An antibody Fv against a Frankiaceae response regulator receiver protein

We start with an antibody Fv, its heavy chain (HC) and light chain (LC) set against a response regulator receiver protein from Frankiaceae. Every structure and binding outcome here is a computational estimate, and none has been measured.

Target: MRAIGTRPYIPGRALIVDDNDMIRTLVSRLLSHDGHEVDAAASVEDALALPVADYHALIIDVRLGAERGTDLIERLRSQDPSMPARCLLLTGGIDDDLPPDVAVLYKPFTADDLSAAVRALGDVQPSGASPR

Starting design: VH: QVQLTESGPGLVAPSQSLSITCTVSGFLLLIYRVHWVRQPPGKGLEWLVVIASERNKYYNSALKSRLSISKDNSKSQVFLKMNSLQTDDTAMYYCARLQDDAYWGQGTTLTVSS VL: DIELTQSPATLSVTPGDSVSLSCRASQSIKNRLHWYQQKSHESPRLLIKYATVLESGIPSRFSGSGSGTDFTLSINSVETEDFGMYFCQQLYTSKTTFGGGTKLEIK

Backbone model:
Amino acid sequence: MRAIGTRPYIPGRALIVDDNDMIRTLVSRLLSHDGHEVDAAASVEDALALPVADYHALIIDVRLGAERGTDLIERLRSQDPSMPARCLLLTGGIDDDLPPDVAVLYKPFTADDLSAAVRALGDVQPSGASPR
Amino acid sequence: QVQLTESGPGLVAPSQSLSITCTVSGFLLLIYRVHWVRQPPGKGLEWLVVIASERNKYYNSALKSRLSISKDNSKSQVFLKMNSLQTDDTAMYYCARLQDDAYWGQGTTLTVSS
Amino acid sequence: DIELTQSPATLSVTPGDSVSLSCRASQSIKNRLHWYQQKSHESPRLLIKYATVLESGIPSRFSGSGSGTDFTLSINSVETEDFGMYFCQQLYTSKTTFGGGTKLEIK
């Protein structure tokens, strides 16, 4: 593990959800080099068969073949309303009706962009927020 | 702590261009969008533009021919330019992060006058 | 672009009155609507998120209701600090838009 910026970077379990095998492999390699334990899924149903509550970061492509990554997020939200804060959507373009509480990384992005984006999810600390 | 701060020229002559900078802290421009919104004196809020990435920018349709926006993720800065200023472009100009929570800058006043 | 129409344009009331402010969207925006208060010379202050969720630190006399195209902000027993402008904002599209506002003023 390497320190990045002003704080130690503490990796954990991550999930990549993308129907593109090349993107799944690439993101898995990048996050593994950052020290994450990475699982991968090619579809909404494959992702939901995993222990999704255990991942501190879920990297989800908006387009998953015939499905949308936003559908997965809504199913995660219905199970646990804290899950969207751990999600990062990957998108290539203009998207209406994206969930406003989910971070978005726009393609194209660099390896450093992906690493910084996932690190920023870990920095989203709920300790200052009041639930309502 | 999320903060946004606008910096602009204050006074500009008609037909010239506005350039204003929004400096942000407490979040990454890489994964959060920044909006520009203006408010003429005594009037309502008018949304101008949003930047998500250099390839993903959305403009108020009535103003799109006069607006341009860019950003520098590493400097945490968003840059707005508006051309061909007229006196009715006089307003308070805000940058804001407007998602599930709303964070507004304090605004910077632009006066367009001879 | 999605239009938001607020009514009335002005409400003149006495402190202690209860009021409702309307925001109507030109198409369904689900619950993607925020309400703001703005006092003179200040940035807008978020009151209500997602049509119904009271923002932290906002007095309980404020409440929001509605979904789809019709939304209401209610103030139970208006206080003198509540006078000012009220705006709705839709977050359904990336081209976020604002209503024209309702001015709440002392009668």
């Amino acid at each position: 593990m390497r320190a990045i910026g002003t704080r130690p970077y503490i990796p954990g379990r991550a999930l990549i959800v993308d129907d593109n095998d090349m993107i799944r492999t690439l993101v898995s390699r990048l996050l593994s080099h950052d020290g994450h334990e990475v699982d991968a899924a090619a579809s909404v149903e494959d992702a939901l068969a995993l222990p999704v509550a255990d991942y501190h970061a879920l990297i989800i492509d908006v387009r998953l073949g015939a499905e949308r990554g936003t559908d997965l997020i809504e199913r995660l939200r219905s199970q646990d309303p804290s899950m969207p804060a751990r999600c990062l959507l990957l998108t290539g373009g203009i998207d209406d009706d994206l969930p406003p509480d989910v971070a978005v990384l726009y393609k194209p992005f660099t390896a450093d962009d992906l690493s910084a984006a996932v690190r920023a999810l870990g920095d989203v600390q709920p300790s200052g927020a009041s639930p309502r | 702590q999320v903060q946004l701060t606008e910096s602009g020229p204050g006074l500009v002559a008609p037909s010239q261009s506005l350039s204003i900078t929004c400096t942000v802290s407490g979040f990454l421009l890489l994964i959060y969008r920044v909006h520009w919104v203006r408010q003429p004196p005594g009037k309502g809020l008018e949304w101008l533009v949003v930047i998500a990435s250099e390839r993903n920018k959305y403009y108020n349709s009535a103003l799109k021919s006069r607006l341009s926006i860019s950003k520098d993720n590493s400097k945490s800065q968003v840059f707005l330019k508006m051309n061909s200023l007229q006196t009715d472009d006089t307003a308070m100009y805000y940058c804001a992060r407007l998602q599930d929570d709303a964070y507004w800058g304090q605004g910077t006043t632009l006066t367009v006058s001879s | 672009d999605i239009e938001l129409t607020q009514s009335p344009a002005t409400l003149s009331v006495t402190p202690g009155d209860s009021v409702s402010l309307s925001c109507r969207a030109s198409q369904s925006i689900k619950n993607r609507l925020h309400w703001y208060q703005q006092k003179s010379h200040e940035s807008p202050r978020l009151l209500i998120k997602y049509a119904t969720v009271l923002e932290s630190g906002i007095p309980s006399r404020f409440s929001g209701s509605g979904s789809g195209t019709d939304f209401t902000l209610s103030i139970n027993s208006v206080e003198t600090e509540d006078f000012g402008m009220y705006f709705c904002q839709q977050l359904y599209t990336s081209k976020t838009t604002f209503g024209g506002g309702t001015k709440l003023e002392i009668k």

Numbering is sequential along each chain. In the first HC loop, Leu28 and Leu30 lie against a target helix, and Ile31 sits between its Ala117 and target Ala103 and Val104. The second HC loop gathers around target Tyr106. HC Gln99 hydrogen-bonds to the backbone of target Pro100, while LC Lys30 and Arg32 form salt bridges with target Asp97. This is our first incumbent, the best design so far, on which each mutant is built.

HC L28F with LC L54R makes the Fv bind far worse in the prediction. HC Leu28 rests on target Ala116 and Ala120, while LC Leu54 has no stable contact. A phenyl ring may fit that helix surface poorly, but the mutant yields no reliable pose to check, and we keep the incumbent.

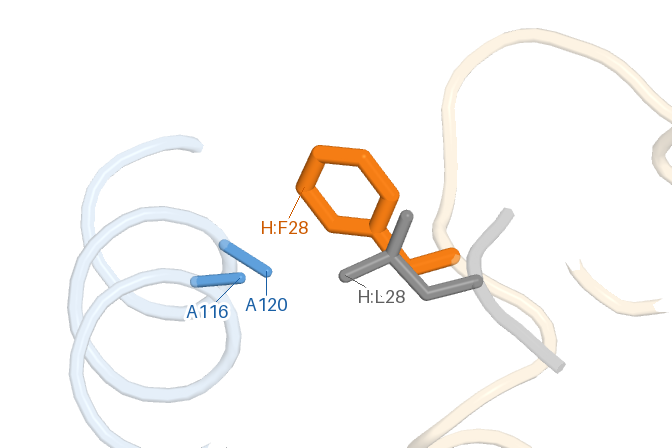
HC L28F beside target Ala116 and Ala120, with the old side chain gray, the new one orange and target residues blue. These views use one predicted model apiece and draw its polar contacts as dashes; the discussion ignores those that don't recur across predictions.

HC Q99R with LC Y50N is predicted to leave the Fv much less able to bind. Both original residues engage target Pro100, the glutamine through its backbone and the tyrosine by packing. A longer, charged side chain and a lost ring could each disturb this, though no dependable structure emerges. Neither substitution stays.

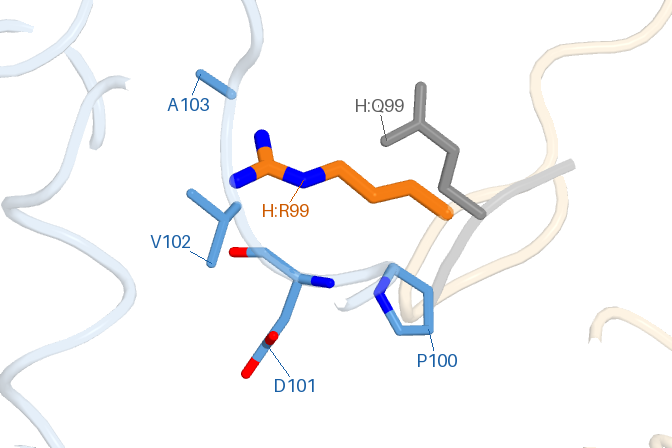
HC Q99R, laid onto the earlier design's pose, with target Pro100, Asp101, Val102 and Ala103.

For HC I31V/D100V, the computed call is far worse. Valine takes a carbon from HC Ile31, which nestles against target Ala103, Val104 and Ala117, and removes the charge from HC Asp100, beside target Asp101. The mutant cannot be placed with confidence, and we drop it.

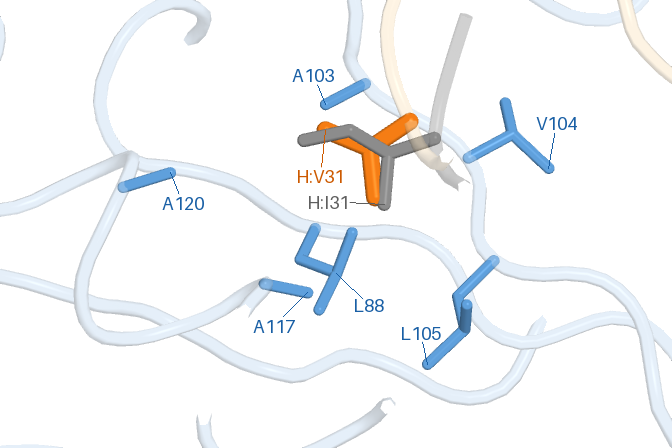
HC I31V among target Leu88, Ala103, Val104, Leu105, Ala117 and Ala120.

On HC N56L with LC L54V, the predicted verdict is an improved binder. LC position 54 stays clear of the target. HC Leu56 lies on target Tyr106 as asparagine did, and a nonpolar side chain plausibly suits that ring better. The pose also shifts: HC Ile31 reaches target Leu88, HC Tyr32 meets target Ala103, and HC Arg33 hydrogen-bonds to the backbone of target Leu98. HC Gln99 and LC Tyr50 let go of target Pro100, and HC Asp100 eases off target Asp101. Both substitutions enter the new incumbent.

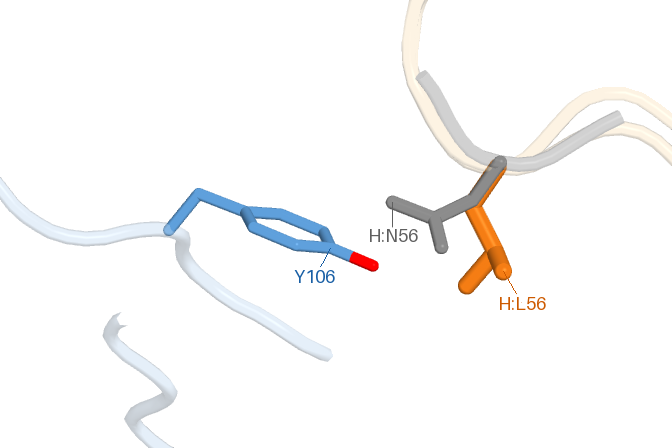
HC N56L at target Tyr106, with the old binder laid onto the new pose.

HC I31T/Y103W is modelled as a strongly affinity-reducing change. HC Ile31 now touches target Leu88, Ala103, Val104, Leu105 and Ala117, and pairs backbone to backbone with Val104. HC Tyr103 only grazes target Asp123. A small polar threonine in that hydrophobic patch is the likelier culprit, but there is no trustworthy pose. The incumbent holds.

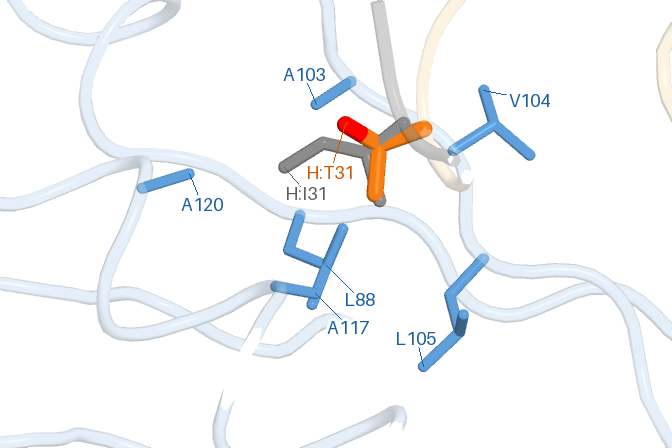
HC I31T with target Leu88, Ala103, Val104, Leu105, Ala117 and Ala120.

Our calculations indicate that HC I31L/L56V strongly disfavors complex formation. In a different pose, HC Leu31 retains only target Ala117 and loses the backbone pairing, while HC Val56 still meets target Tyr106 and adds target Gly93. Leucine is isoleucine's isomer, so shape may matter at position 31 as well as hydrophobicity. We discard the pair.

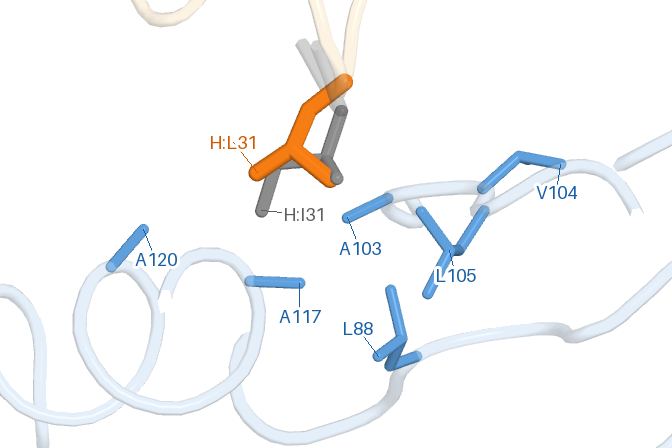
HC I31L against target Leu88, Ala103, Val104, Leu105, Ala117 and Ala120.

HC I31V/Y58F makes predicted binding far weaker. HC Val31 preserves isoleucine's contacts, and HC Phe58 lies against target Asp96 where tyrosine brushed target Asp97. Elsewhere, HC Leu28 loses target Ala120, HC Tyr32 loses target Ala103, and HC Arg33 loses its bond to target Leu98. Perhaps valine seats the loop less well, though the substituted positions' own contacts do not explain so large a drop. The incumbent remains.

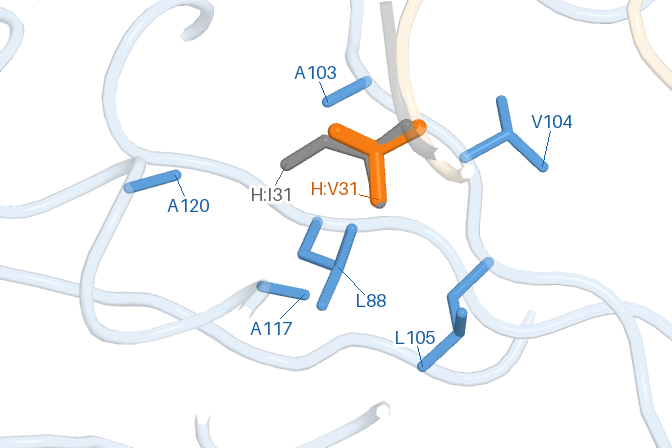
HC I31V surrounded by target Leu88, Ala103, Val104, Leu105, Ala117 and Ala120.

HC Y32D with LC R32Y is expected to leave the Fv far less able to bind. HC Tyr32 packs against target Ala103 and hydrogen-bonds to the backbone of target Gly122; the short aspartate does neither. LC Arg32, in the incumbent's pose, forms a salt bridge with target Glu74 despite the like charge of target Arg77 nearby, and neutral tyrosine only skims Glu74. The pose shifts and further hydrogen bonds to the target's 97–101 loop go. Either substitution could be responsible, and we take neither.

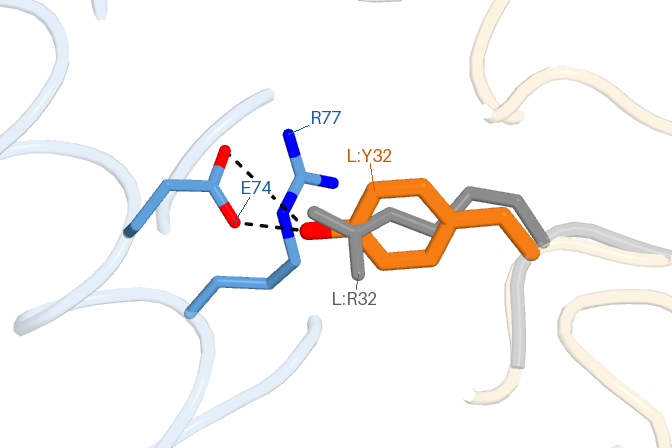
LC R32Y beside target Glu74 and Arg77.

For HC Y103R with LC Y92G, the computed call is much worse. The HC and LC tyrosines lightly touch target Asp123 and Pro100, respectively; their replacements make no lasting contact, and the pose moves. Such small losses hardly explain the result, so the rings may support the Fv itself. Both tyrosines stay.

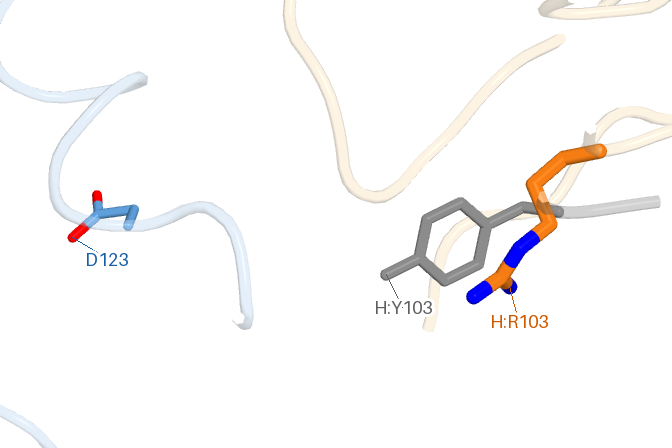
HC Y103R near target Asp123.

On HC G26Q/S53Q, the predicted verdict is a severely impaired binder. HC Gly26 has no regular contact, and HC Ser53 sits against target Tyr106. Glutamine might crowd that ring or restrict a loop that needs glycine, but without a credible pose we cannot tell. We leave both behind.

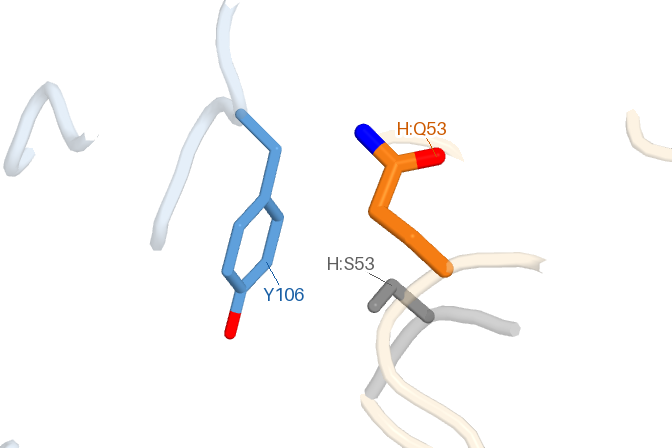
HC S53Q next to target Tyr106.

LC Y50H/S94N is modelled as roughly affinity-neutral. LC Tyr50's hydrogen bond to target Asp101 gives way to histidine packing on target Pro81. LC Ser94's bonds to target Asp97 become an asparagine bond to the backbone of target Leu98, which HC Arg33 releases. HC Asp100 settles against target Ala85, and LC Leu91 against target Pro100. Gains and losses seem to cancel, and the incumbent stands.

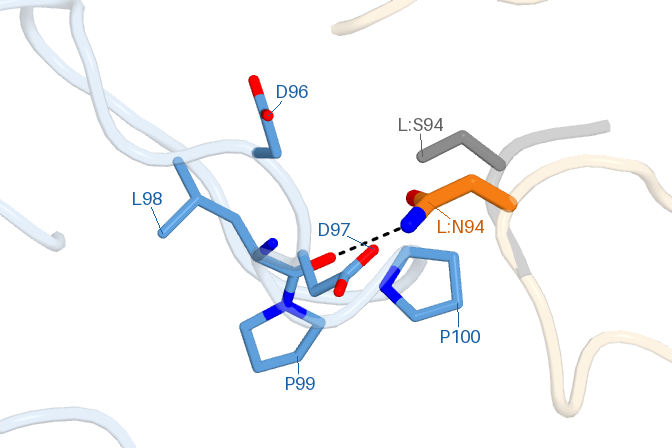
LC S94N along target Asp96, Asp97, Leu98, Pro99 and Pro100.

Our calculations indicate that HC L30N/L98V heavily disfavors the complex. HC Leu30 spans target Leu105 and Asp113, whereas HC Leu98 scarcely reaches target Pro100. Asparagine would be a poor partner for the target's leucine, a plausible cause, though no convincing pose is found. We retain both leucines.

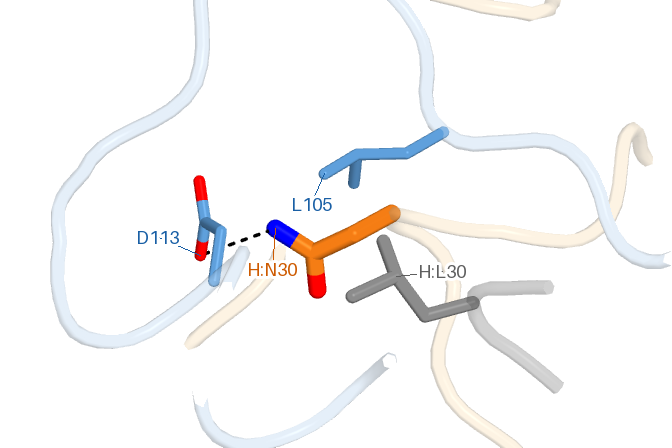
HC L30N with target Leu105 and Asp113.

HC Q99G/D100T makes the Fv bind better in the prediction. HC Gln99 gives up its packing and backbone hydrogen bond at target Asp101, and HC Gly99 and Thr100 touch that loop only lightly. Meanwhile HC Arg33 trades the backbone of target Leu98 for those of Pro100 and Val102. Glycine may make room for this, and threonine removes a negative charge near target Asp101. Losing that charge is no guarantee, since the earlier mutant containing HC D100V fared badly. This pair becomes the incumbent.

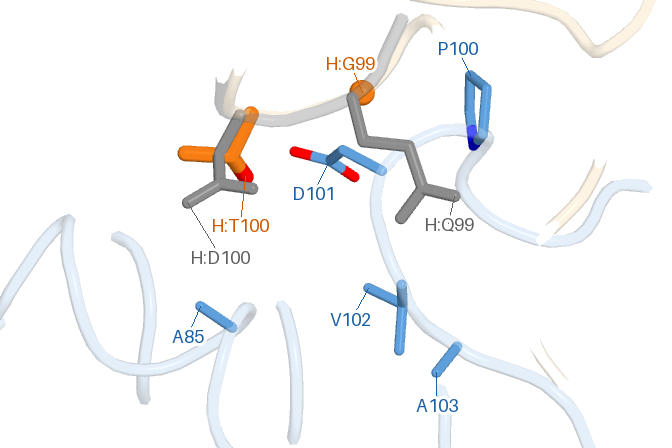
HC Q99G/D100T with target Ala85, Pro100, Asp101, Val102 and Ala103.

LC V53I/V54L is predicted to leave the Fv about as able to bind as before. LC Ile53 reaches target Pro81, which valine did not, and HC Leu56 picks up target Ile94. LC position 54, back to leucine, still makes no contact, hinting that the earlier gain owed more to HC N56L. We keep the incumbent.

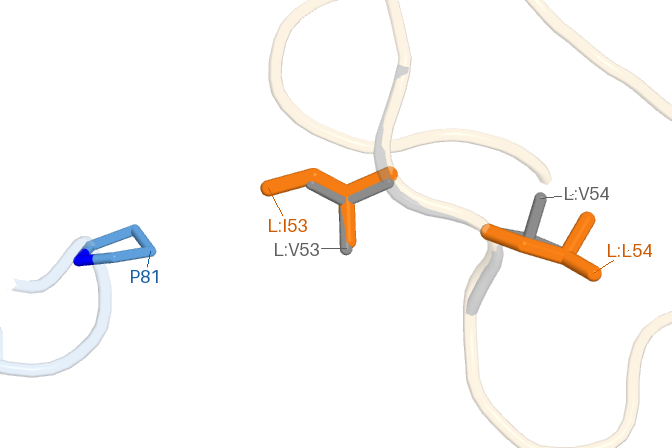
LC V53I/V54L with target Pro81.

The best design overall carries HC N56L/Q99G/D100T and LC L54V. It is predicted to bind far better than the start, with a confidently modelled interface.

Final design: VH: QVQLTESGPGLVAPSQSLSITCTVSGFLLLIYRVHWVRQPPGKGLEWLVVIASERLKYYNSALKSRLSISKDNSKSQVFLKMNSLQTDDTAMYYCARLGTDAYWGQGTTLTVSS VL: DIELTQSPATLSVTPGDSVSLSCRASQSIKNRLHWYQQKSHESPRLLIKYATVVESGIPSRFSGSGSGTDFTLSINSVETEDFGMYFCQQLYTSKTTFGGGTKLEIK

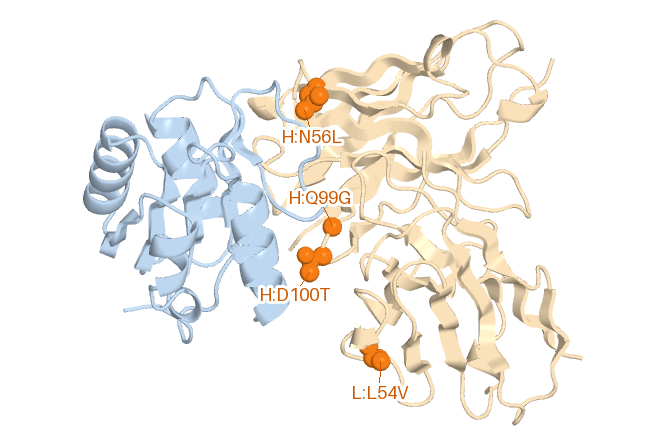
The whole final complex, target pale blue and binder pale orange, with side chains that differ from the start as orange spheres.

So what does this target want? The predictions favor a hydrophobic first HC loop, with Leu28 and Leu30 on the target helix and Ile31 against target Leu88, Ala103, Val104, Leu105, Ala117, Ala120 and Leu121, its backbone paired with Val104. At target Tyr106, they favor small HC Ala52 and Ser53 alongside nonpolar Leu56.

Polar contacts surround this core. HC Arg33 bonds to the backbone of target Pro99, Pro100 and Val102, with small, uncharged residues favored at HC 99 and 100. HC Tyr32 bonds to target Gly122, and LC Tyr50 to target Asp101, though the latter appears replaceable. HC Arg97 and LC Arg32 form salt bridges with target Asp123 and Glu74.

The predictions argue against reshaping HC Ile31, even conservatively, putting polar residues into the hydrophobic patch, adding bulk at HC 28, 53 or 99, or giving up HC Tyr32 and LC Arg32. Every substitution came with a partner, so each of these preferences remains an inference.